Interviewer: What is the target, and what is the binder?

Designer: The target is the B-block binding subunit of TFIIIC domain-containing protein from Sphingomonadales, possibly one domain of a longer chain. The binder is an 89-residue minibinder. Both the complexes and the verdicts on binding are computed from models; nothing here is measured.

Interviewer: Here are the two sequences we start from.
Target: MLEYPAGPGHRGVETSIAAARDIDLSVGRLQRIALSAIRAAGARGLTTNELSARVRIDRDSIQPRTSELRERGLIRDSGARRLNANGKRAIVWVANRLIGVVS
Starting binder: MKKKILKRFYKLMKKVGIDGISEEDFIKGNDEIIKKLIYDKFLKNNPDPDGPLTKGDEAFLVQIAVESGNEEVAEEFLDEFEEFLKENQ

Folding the sequences together gives this model.
Amino acid sequence: MLEYPAGPGHRGVETSIAAARDIDLSVGRLQRIALSAIRAAGARGLTTNELSARVRIDRDSIQPRTSELRERGLIRDSGARRLNANGKRAIVWVANRLIGVVS
Amino acid sequence: MKKKILKRFYKLMKKVGIDGISEEDFIKGNDEIIKKLIYDKFLKNNPDPDGPLTKGDEAFLVQIAVESGNEEVAEEFLDEFEEFLKENQ
């Protein structure tokens, strides 16, 4: 999270649990499910089709979550592409770190 | 996946009322049976997609991390699951 009120420092790596808690308060259920699956995929990341299969939620329901998570700064375009079954190149999403630091 | 992670997960699943598997069989890691137990108990009732996370969602998130083989994330999700249950009991 890059925005926060003036207050106690929940900044830094040792506050990862607090940062995860803040994300739960700020995002909806499907967004949290999508984010968590992308986090679990690590540096390999997930395309939207892979995400849909992983969480067992149809693409039409899960795909808007990737746009929402990207807008919030929680995931990013890794720069990698993988082919969907239709031969179209798809963005590979990776999770940003929960404390807002991009590596 | 480390046995201690799976034992911890099993205990939390029992707390949310997921029955139908022994600890021994759970630790052997039959992902399909575990997903079915979570799905049948919580997810087939189609929780509100815009609502708050449920305890079934927390269990499902841990299962996703376990299936990915990502022990560090699985422990993080277990921490979150445990805290969720403490706050929502």

Interviewer: What does the target's site look like?

Designer: It is rich in arginine: Arg21, Arg29, Arg32, Arg39, Arg54 and Arg56. Between these lie small or greasy residues such as Ala20, Leu30, Ile33, Ala37, Ala40 and Val55, with Asp24 as a rare acid. A binder therefore meets positive charge and shallow nonpolar surface side by side. The starting design is the first reference.

Interviewer: True or false: N70K makes the binder a weaker binder of the target.

Designer: The binder's Asn70 sits in a loop, where its side chain hydrogen-bonds to the backbone of the target's Ala40. False; binding is predicted to barely shift, and the reference stays. Lys70 finds no lasting partner on the target, and the binder's Lys35 no longer packs against Arg56. That hydrogen bond is probably not indispensable by itself.

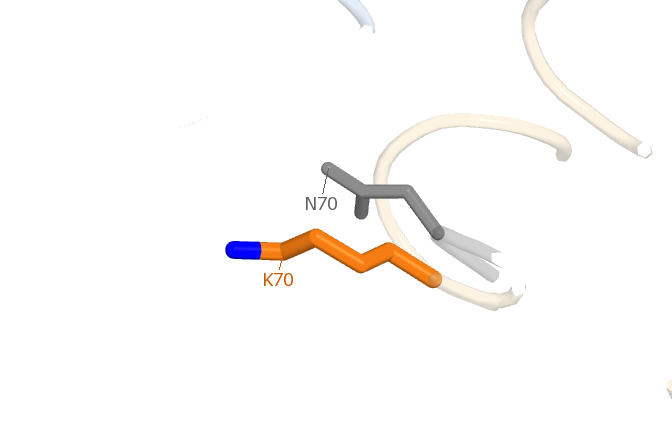
Close-up of N70K, old side chain in gray and new one in orange, with no target residue close enough to be drawn in blue. Throughout, dashed lines are the polar contacts of just the one model drawn; only those that persist from model to model count as bonds in the text.

Interviewer: Does the N70G variant enhance binding?

Designer: It removes the same Asn70 side chain, and with it the bond to Ala40's backbone. No, it is predicted to reduce binding severely, so the reference stands. The model finds no placement it can trust. Glycine has no side chain to offer a polar contact, but N70K also loses that bond without harm, so the contacts don't fully explain the drop.

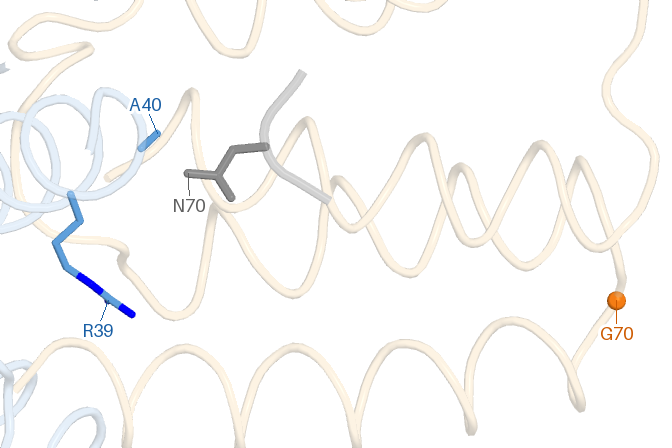
Close-up of N70G, laid onto the earlier design's pose, near the target's Arg39 and Ala40.

Interviewer: Label the A65V variant as gain, loss or neutral.

Designer: The binder's Ala65, on helix 4, only grazes the target's Ala40. Loss, and a large one by prediction; the reference is kept. No reliable pose emerges for Val65. A likely reason is size: valine is bulkier than alanine, and there may be little room beside Ala40.

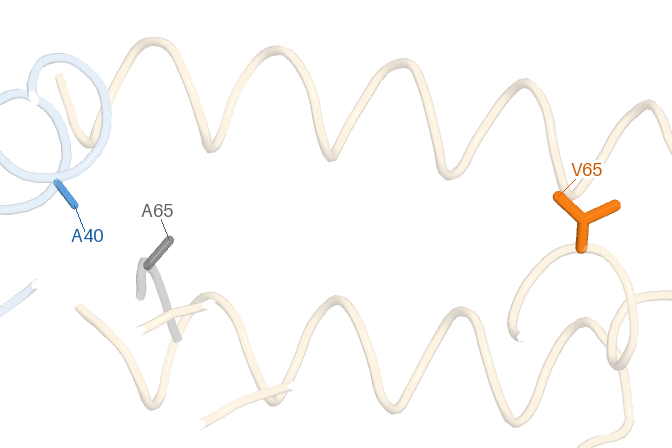
Close-up of A65V, laid onto the earlier design's pose, beside the target's Ala40.

Interviewer: Were the binder to carry N70E, how would it fare against the reference?

Designer: Asn70 is again the residue that bonds to Ala40's backbone. The candidate is likely far worse than the reference, which remains in place. The modelled pose is too uncertain to read contacts from. Glutamate brings a negative charge where asparagine is neutral, and that may not suit this spot, even with Arg39 nearby.

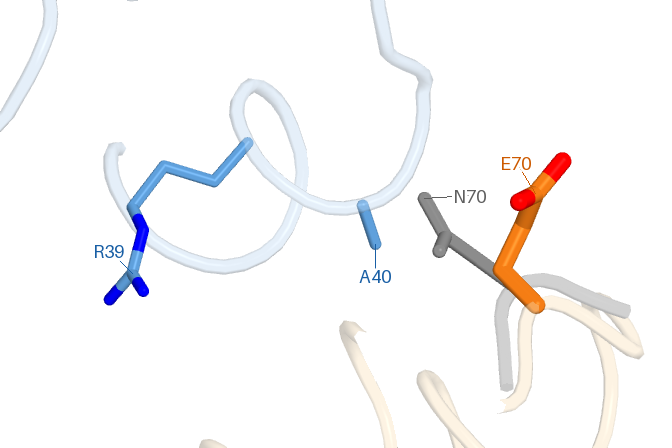
Close-up of N70E, laid onto the earlier design's pose, near the target's Arg39 and Ala40.

Interviewer: True or false: D57L makes a weaker binder.

Designer: The binder's Asp57, on helix 4, packs against the target's Arg29 and forms a salt bridge with it. True; it is predicted to become far weaker, and the reference holds. Leu57 yields no dependable pose. Leucine has no charge to pair with an arginine, which probably matters here.

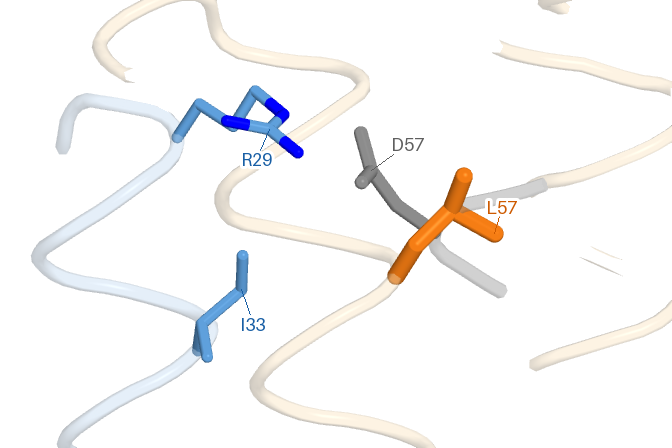
Close-up of D57L, laid onto the earlier design's pose, near the target's Arg29 and Ile33.

Interviewer: Does D57N, a gentler replacement, enhance binding?

Designer: It starts from the same Asp57 and Arg29 pairing. No, the prediction is again a large reduction, and the reference is unchanged. Asn57 keeps a hydrogen bond to Arg29, and the binder's Glu58 gains a salt bridge with Arg32, while Glu80 stops packing on Ala20. Taken with D57L, this suggests that the negative charge itself is valuable, since polarity alone doesn't make up for it.

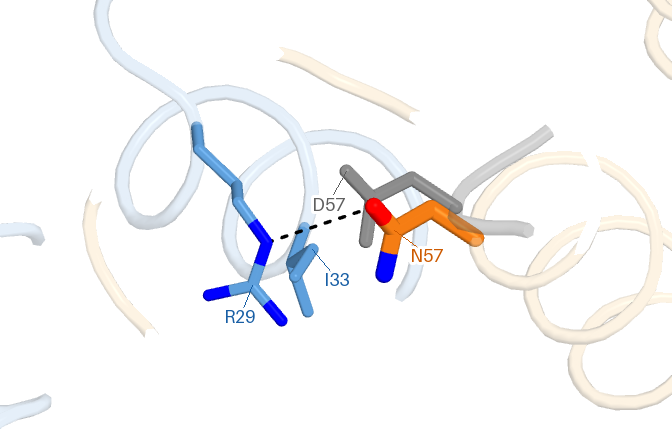
Close-up of D57N, with the target's Arg29 and Ile33.

Interviewer: Label A65H: gain, loss or neutral?

Designer: Ala65 is the small residue grazing Ala40. Loss, by prediction, though not as steep as for A65V; the reference stays. His65 makes only slight contact with the target's Ser36 and Ala40, and the whole pose shifts. Lys35 leaves Arg56 and Leu61 leaves Ser36, though Pro49 gains a backbone-to-backbone hydrogen bond with Arg29. Bulk at this position again looks like the probable problem.

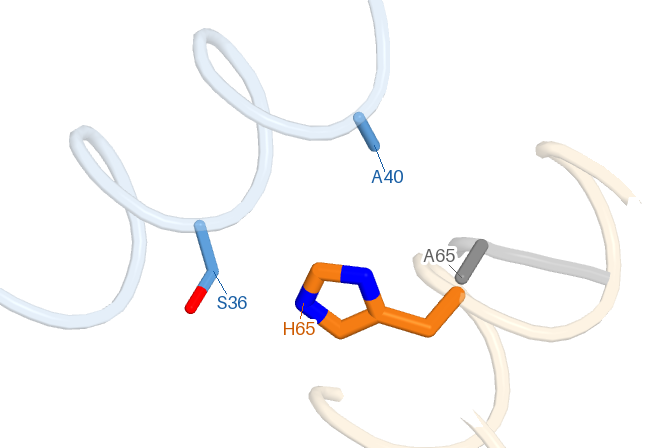
Close-up of A65H, with the target's Ser36 and Ala40.

Interviewer: Were the binder to carry P47Y, how would it fare?

Designer: The binder's Pro47, in a loop, packs against Arg29. The candidate is likely worse than the reference, so nothing carries forward. Tyr47 makes no lasting contact with the target, and Glu80 loses its packing on Ala20. The larger aromatic ring apparently doesn't replace proline's contact with Arg29.

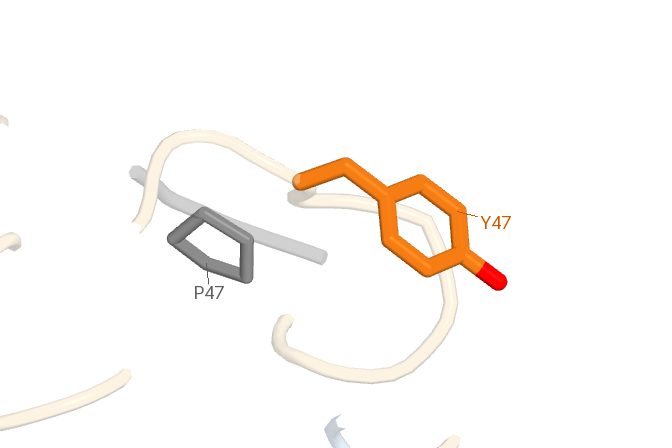
Close-up of P47Y, the old binder laid onto the new pose, with no target residue close enough to be drawn.

Interviewer: True or false: F60I makes a weaker binder.

Designer: The binder's Phe60, on helix 4, packs on the target's Val55. False; it is predicted to become a stronger binder, and F60I joins the reference. Ile60 itself touches nothing steadily. Elsewhere, Asp57 now packs on Ile33 and Glu67 forms a salt bridge with Arg54, while Lys35 is no longer close to the like-charged Arg56 and Glu80 leaves Ala20. The benefit may come through these neighbors, notably the new pairing of opposite charges.

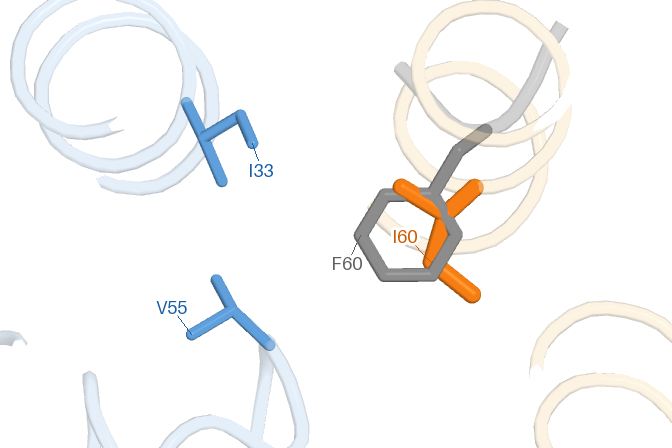
Close-up of F60I, with the target's Ile33 and Val55.

Interviewer: With Ile60 in place, does E58R enhance binding?

Designer: The binder's Glu58, on helix 4, has no steady contact in this reference. Yes, binding is predicted to improve, and E58R is carried forward too. Arg58 forms a salt bridge with the target's Asp24. Opposite charges attract, so a positive side chain plausibly suits one of the site's few acids.

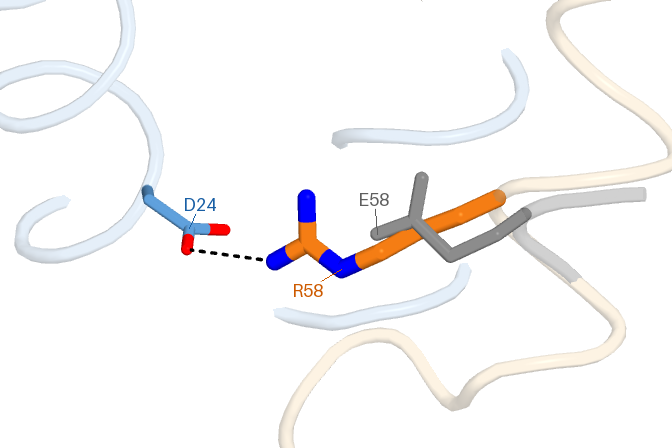
Close-up of E58R, with the target's Asp24.

Interviewer: Label V73K: gain, loss or neutral?

Designer: The binder's Val73, on helix 5, packs on Ala40. Loss, and a large one by prediction; the reference keeps its valine. The model offers no convincing pose for Lys73. Lysine puts a charge where a nonpolar side chain had met a nonpolar alanine, a likely mismatch.

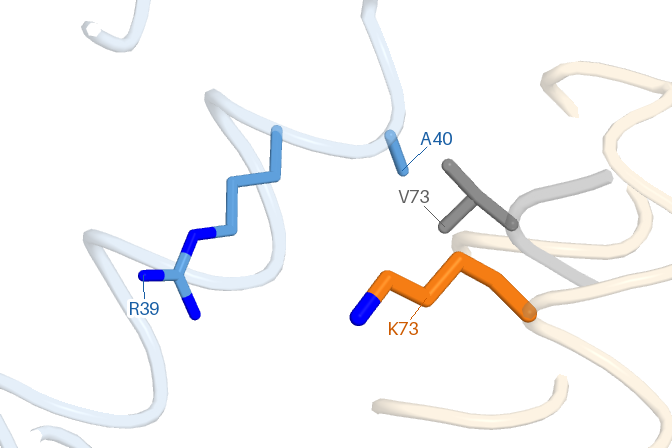
Close-up of V73K, with the target's Arg39 and Ala40.

Interviewer: Were the binder to carry P47R + P49L, how would it fare?

Designer: Pro47 packs on Arg29 and bonds to it through its own backbone. Pro49 packs on Leu30 and shares backbone hydrogen bonds with Arg29 and Leu30. The pair is likely worse than the reference, which stays. Arg47 has no steady contact; Leu49 still packs on Leu30 and bonds to Arg29's backbone, but not Leu30's. Asp48 gains a backbone hydrogen bond to Arg29, while Gly51, Leu53 and Asp57 each lose a contact there. Arginine facing Arg29 may be repelled, but the two replacements can't be separated.

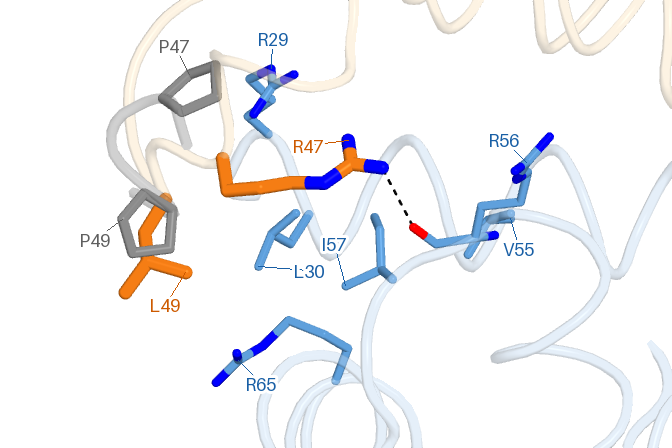
Close-up of P47R + P49L, with the target's Arg29, Leu30 and Arg56 among the residues drawn.

Interviewer: True or false: K36E + E87D makes a weaker binder.

Designer: The binder's Lys36, on helix 3, lightly touches Arg56, and Glu87, on helix 5, lightly touches Arg21. False; predicted binding barely shifts, and the reference is retained. Glu36 forms a salt bridge with Arg56, but Asp87 has no steady contact and Pro47 loses its backbone bond to Arg29. Perhaps the gain and losses offset each other.

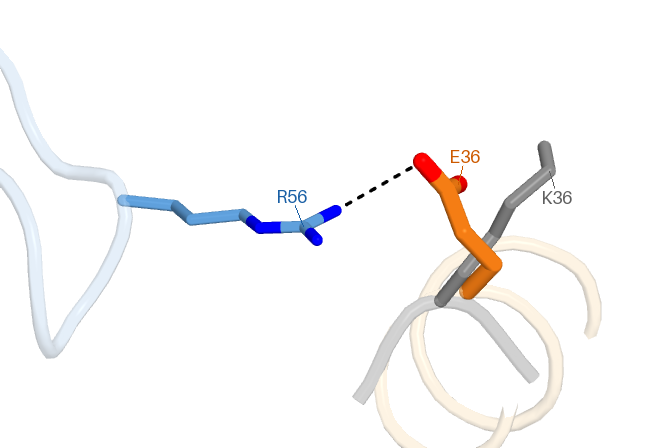
Close-up of K36E, from the K36E + E87D candidate, with the target's Arg56.

Interviewer: Does T54V + E80L enhance binding?

Designer: Thr54, in a binder loop, has no steady contact. Glu80, on helix 5, packs on Ala20 and forms a salt bridge with Arg32. No, the pair is predicted to reduce binding greatly, and the reference stands. Neither new residue can be placed with confidence. Losing the charge that pairs with Arg32 is a plausible cause, but T54V was not tested apart from it.

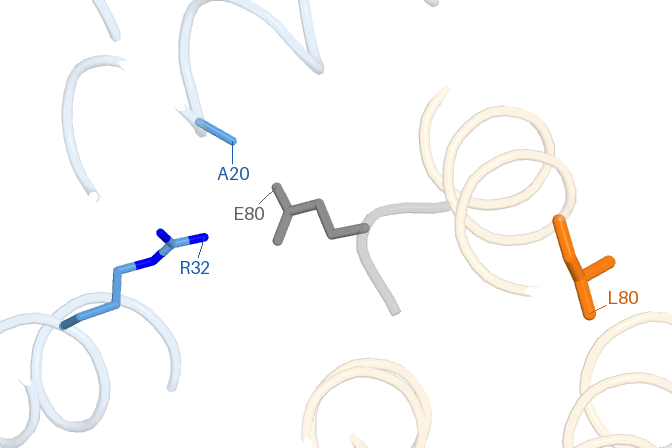
Close-up of E80L, from the T54V + E80L candidate, laid onto the earlier design's pose, with the target's Ala20 and Arg32.

Interviewer: Label D79E: gain, loss or neutral?

Designer: The binder's Asp79, on helix 5, just brushes the target's Val13. Neutral, by prediction, so the reference doesn't change. Glu79 makes no steady contact. Both residues are acids, and there was little contact here to lose.

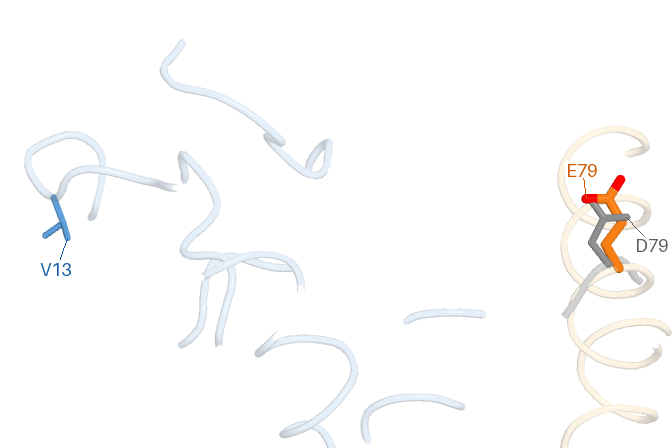
Close-up of D79E, with the target's Val13.

Interviewer: Were the binder to carry E76D, how would it fare?

Designer: The binder's Glu76, on helix 5, forms a salt bridge with Arg39. The candidate is likely on par with the reference, which is kept. Asp76 preserves that salt bridge; Val73 also packs on Arg39, while Leu53 lets go of Arg29. Keeping the negative charge probably explains the small effect.

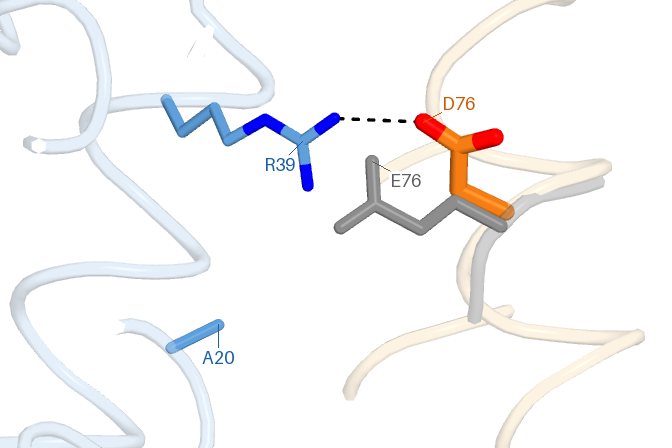
Close-up of E76D, with the target's Ala20 and Arg39.

Interviewer: True or false: K36Q makes a weaker binder.

Designer: Lys36 is the residue lightly touching Arg56. False; the predicted change is negligible, and the reference stays. Gln36 hydrogen-bonds to Arg56, while Leu53 no longer packs on Arg29. As with K36E + E87D, a new contact to Arg56 brings no visible benefit, perhaps because something is lost elsewhere.

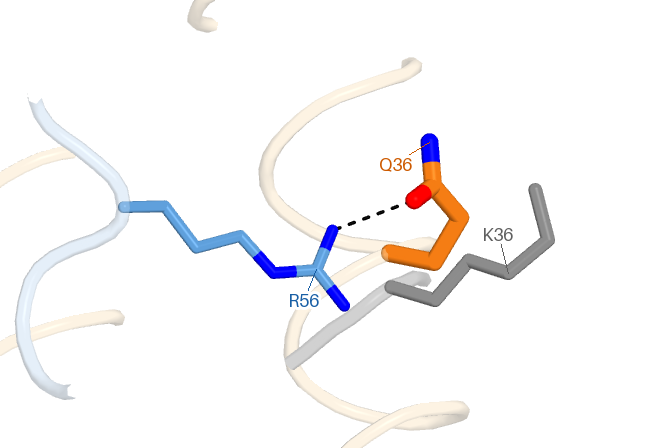
Close-up of K36Q, with the target's Arg56.

Interviewer: Does Y39L + I60M enhance binding?

Designer: The binder's Tyr39, on helix 3, packs on Arg56, and its side chain hydrogen-bonds to Val55's backbone. Ile60 has no steady contact. Yes, binding is predicted to improve, and both replacements enter the reference. Leu39 still packs on Arg56 but loses the hydrogen bond, Met60 touches nothing steadily, and Pro47 loses its backbone bond to Arg29. These contacts don't explain the gain, and nothing shows which replacement drives it.

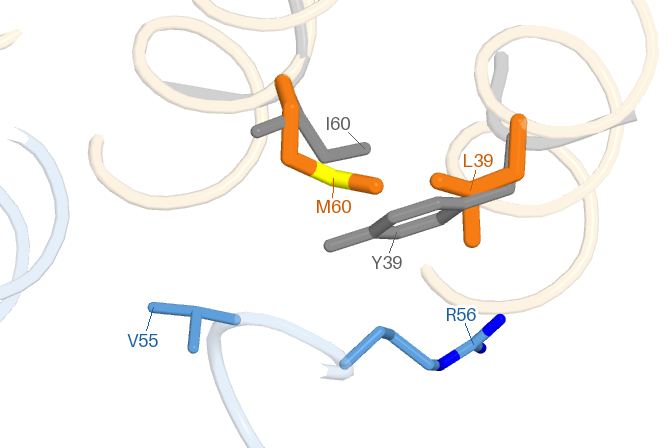
Close-up of Y39L + I60M, with the target's Val55 and Arg56.

Interviewer: Where does that leave the design?

Designer: The overall best carries Y39L + E58R + F60M relative to the start, and is predicted to bind far better than the starting design. Its modelled interface is confident, although Arg58's salt bridge with Asp24 is not among its steady contacts, so that explanation for E58R stays tentative.
Final binder: MKKKILKRFYKLMKKVGIDGISEEDFIKGNDEIIKKLILDKFLKNNPDPDGPLTKGDRAMLVQIAVESGNEEVAEEFLDEFEEFLKENQ

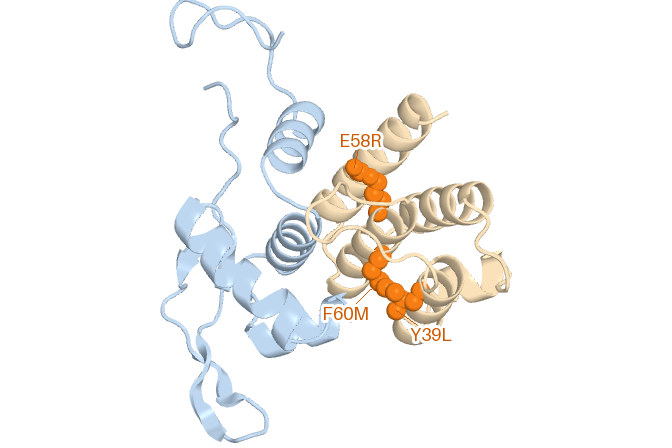
The whole final complex, target in pale blue and binder in pale orange, with the side chains that differ from the start as orange spheres.

Interviewer: What does this target want from a binder?

Designer: Above all, the predictions favor acids placed against its arginines. Position 57 is the clearest case: aspartate pairs with Arg29, and both leucine and asparagine cost a great deal. Position 76 accepts either acid against Arg39. Glu80 pairs with Arg32 and seems worth keeping, though its only test came with T54V. In the final model, Glu32 and Glu67 also pair with Arg56 and Arg54, but neither was varied.

Around Ala40, they favor small side chains at position 65 and a nonpolar one at 73, where lysine fares badly. At 70, asparagine and lysine are about equal, while glycine and glutamate are best avoided. In the loop, proline at 47 looks preferable to tyrosine, and probably to arginine, though that was tried only alongside P49L.

Position 60 favors isoleucine over phenylalanine; methionine does well there too, but only together with leucine at 39. Arginine is favored over glutamate at 58. Positions 36 and 79 look forgiving, so effort is better spent elsewhere. What to avoid is bulk beside Ala40, and losing the negative charge that faces Arg29.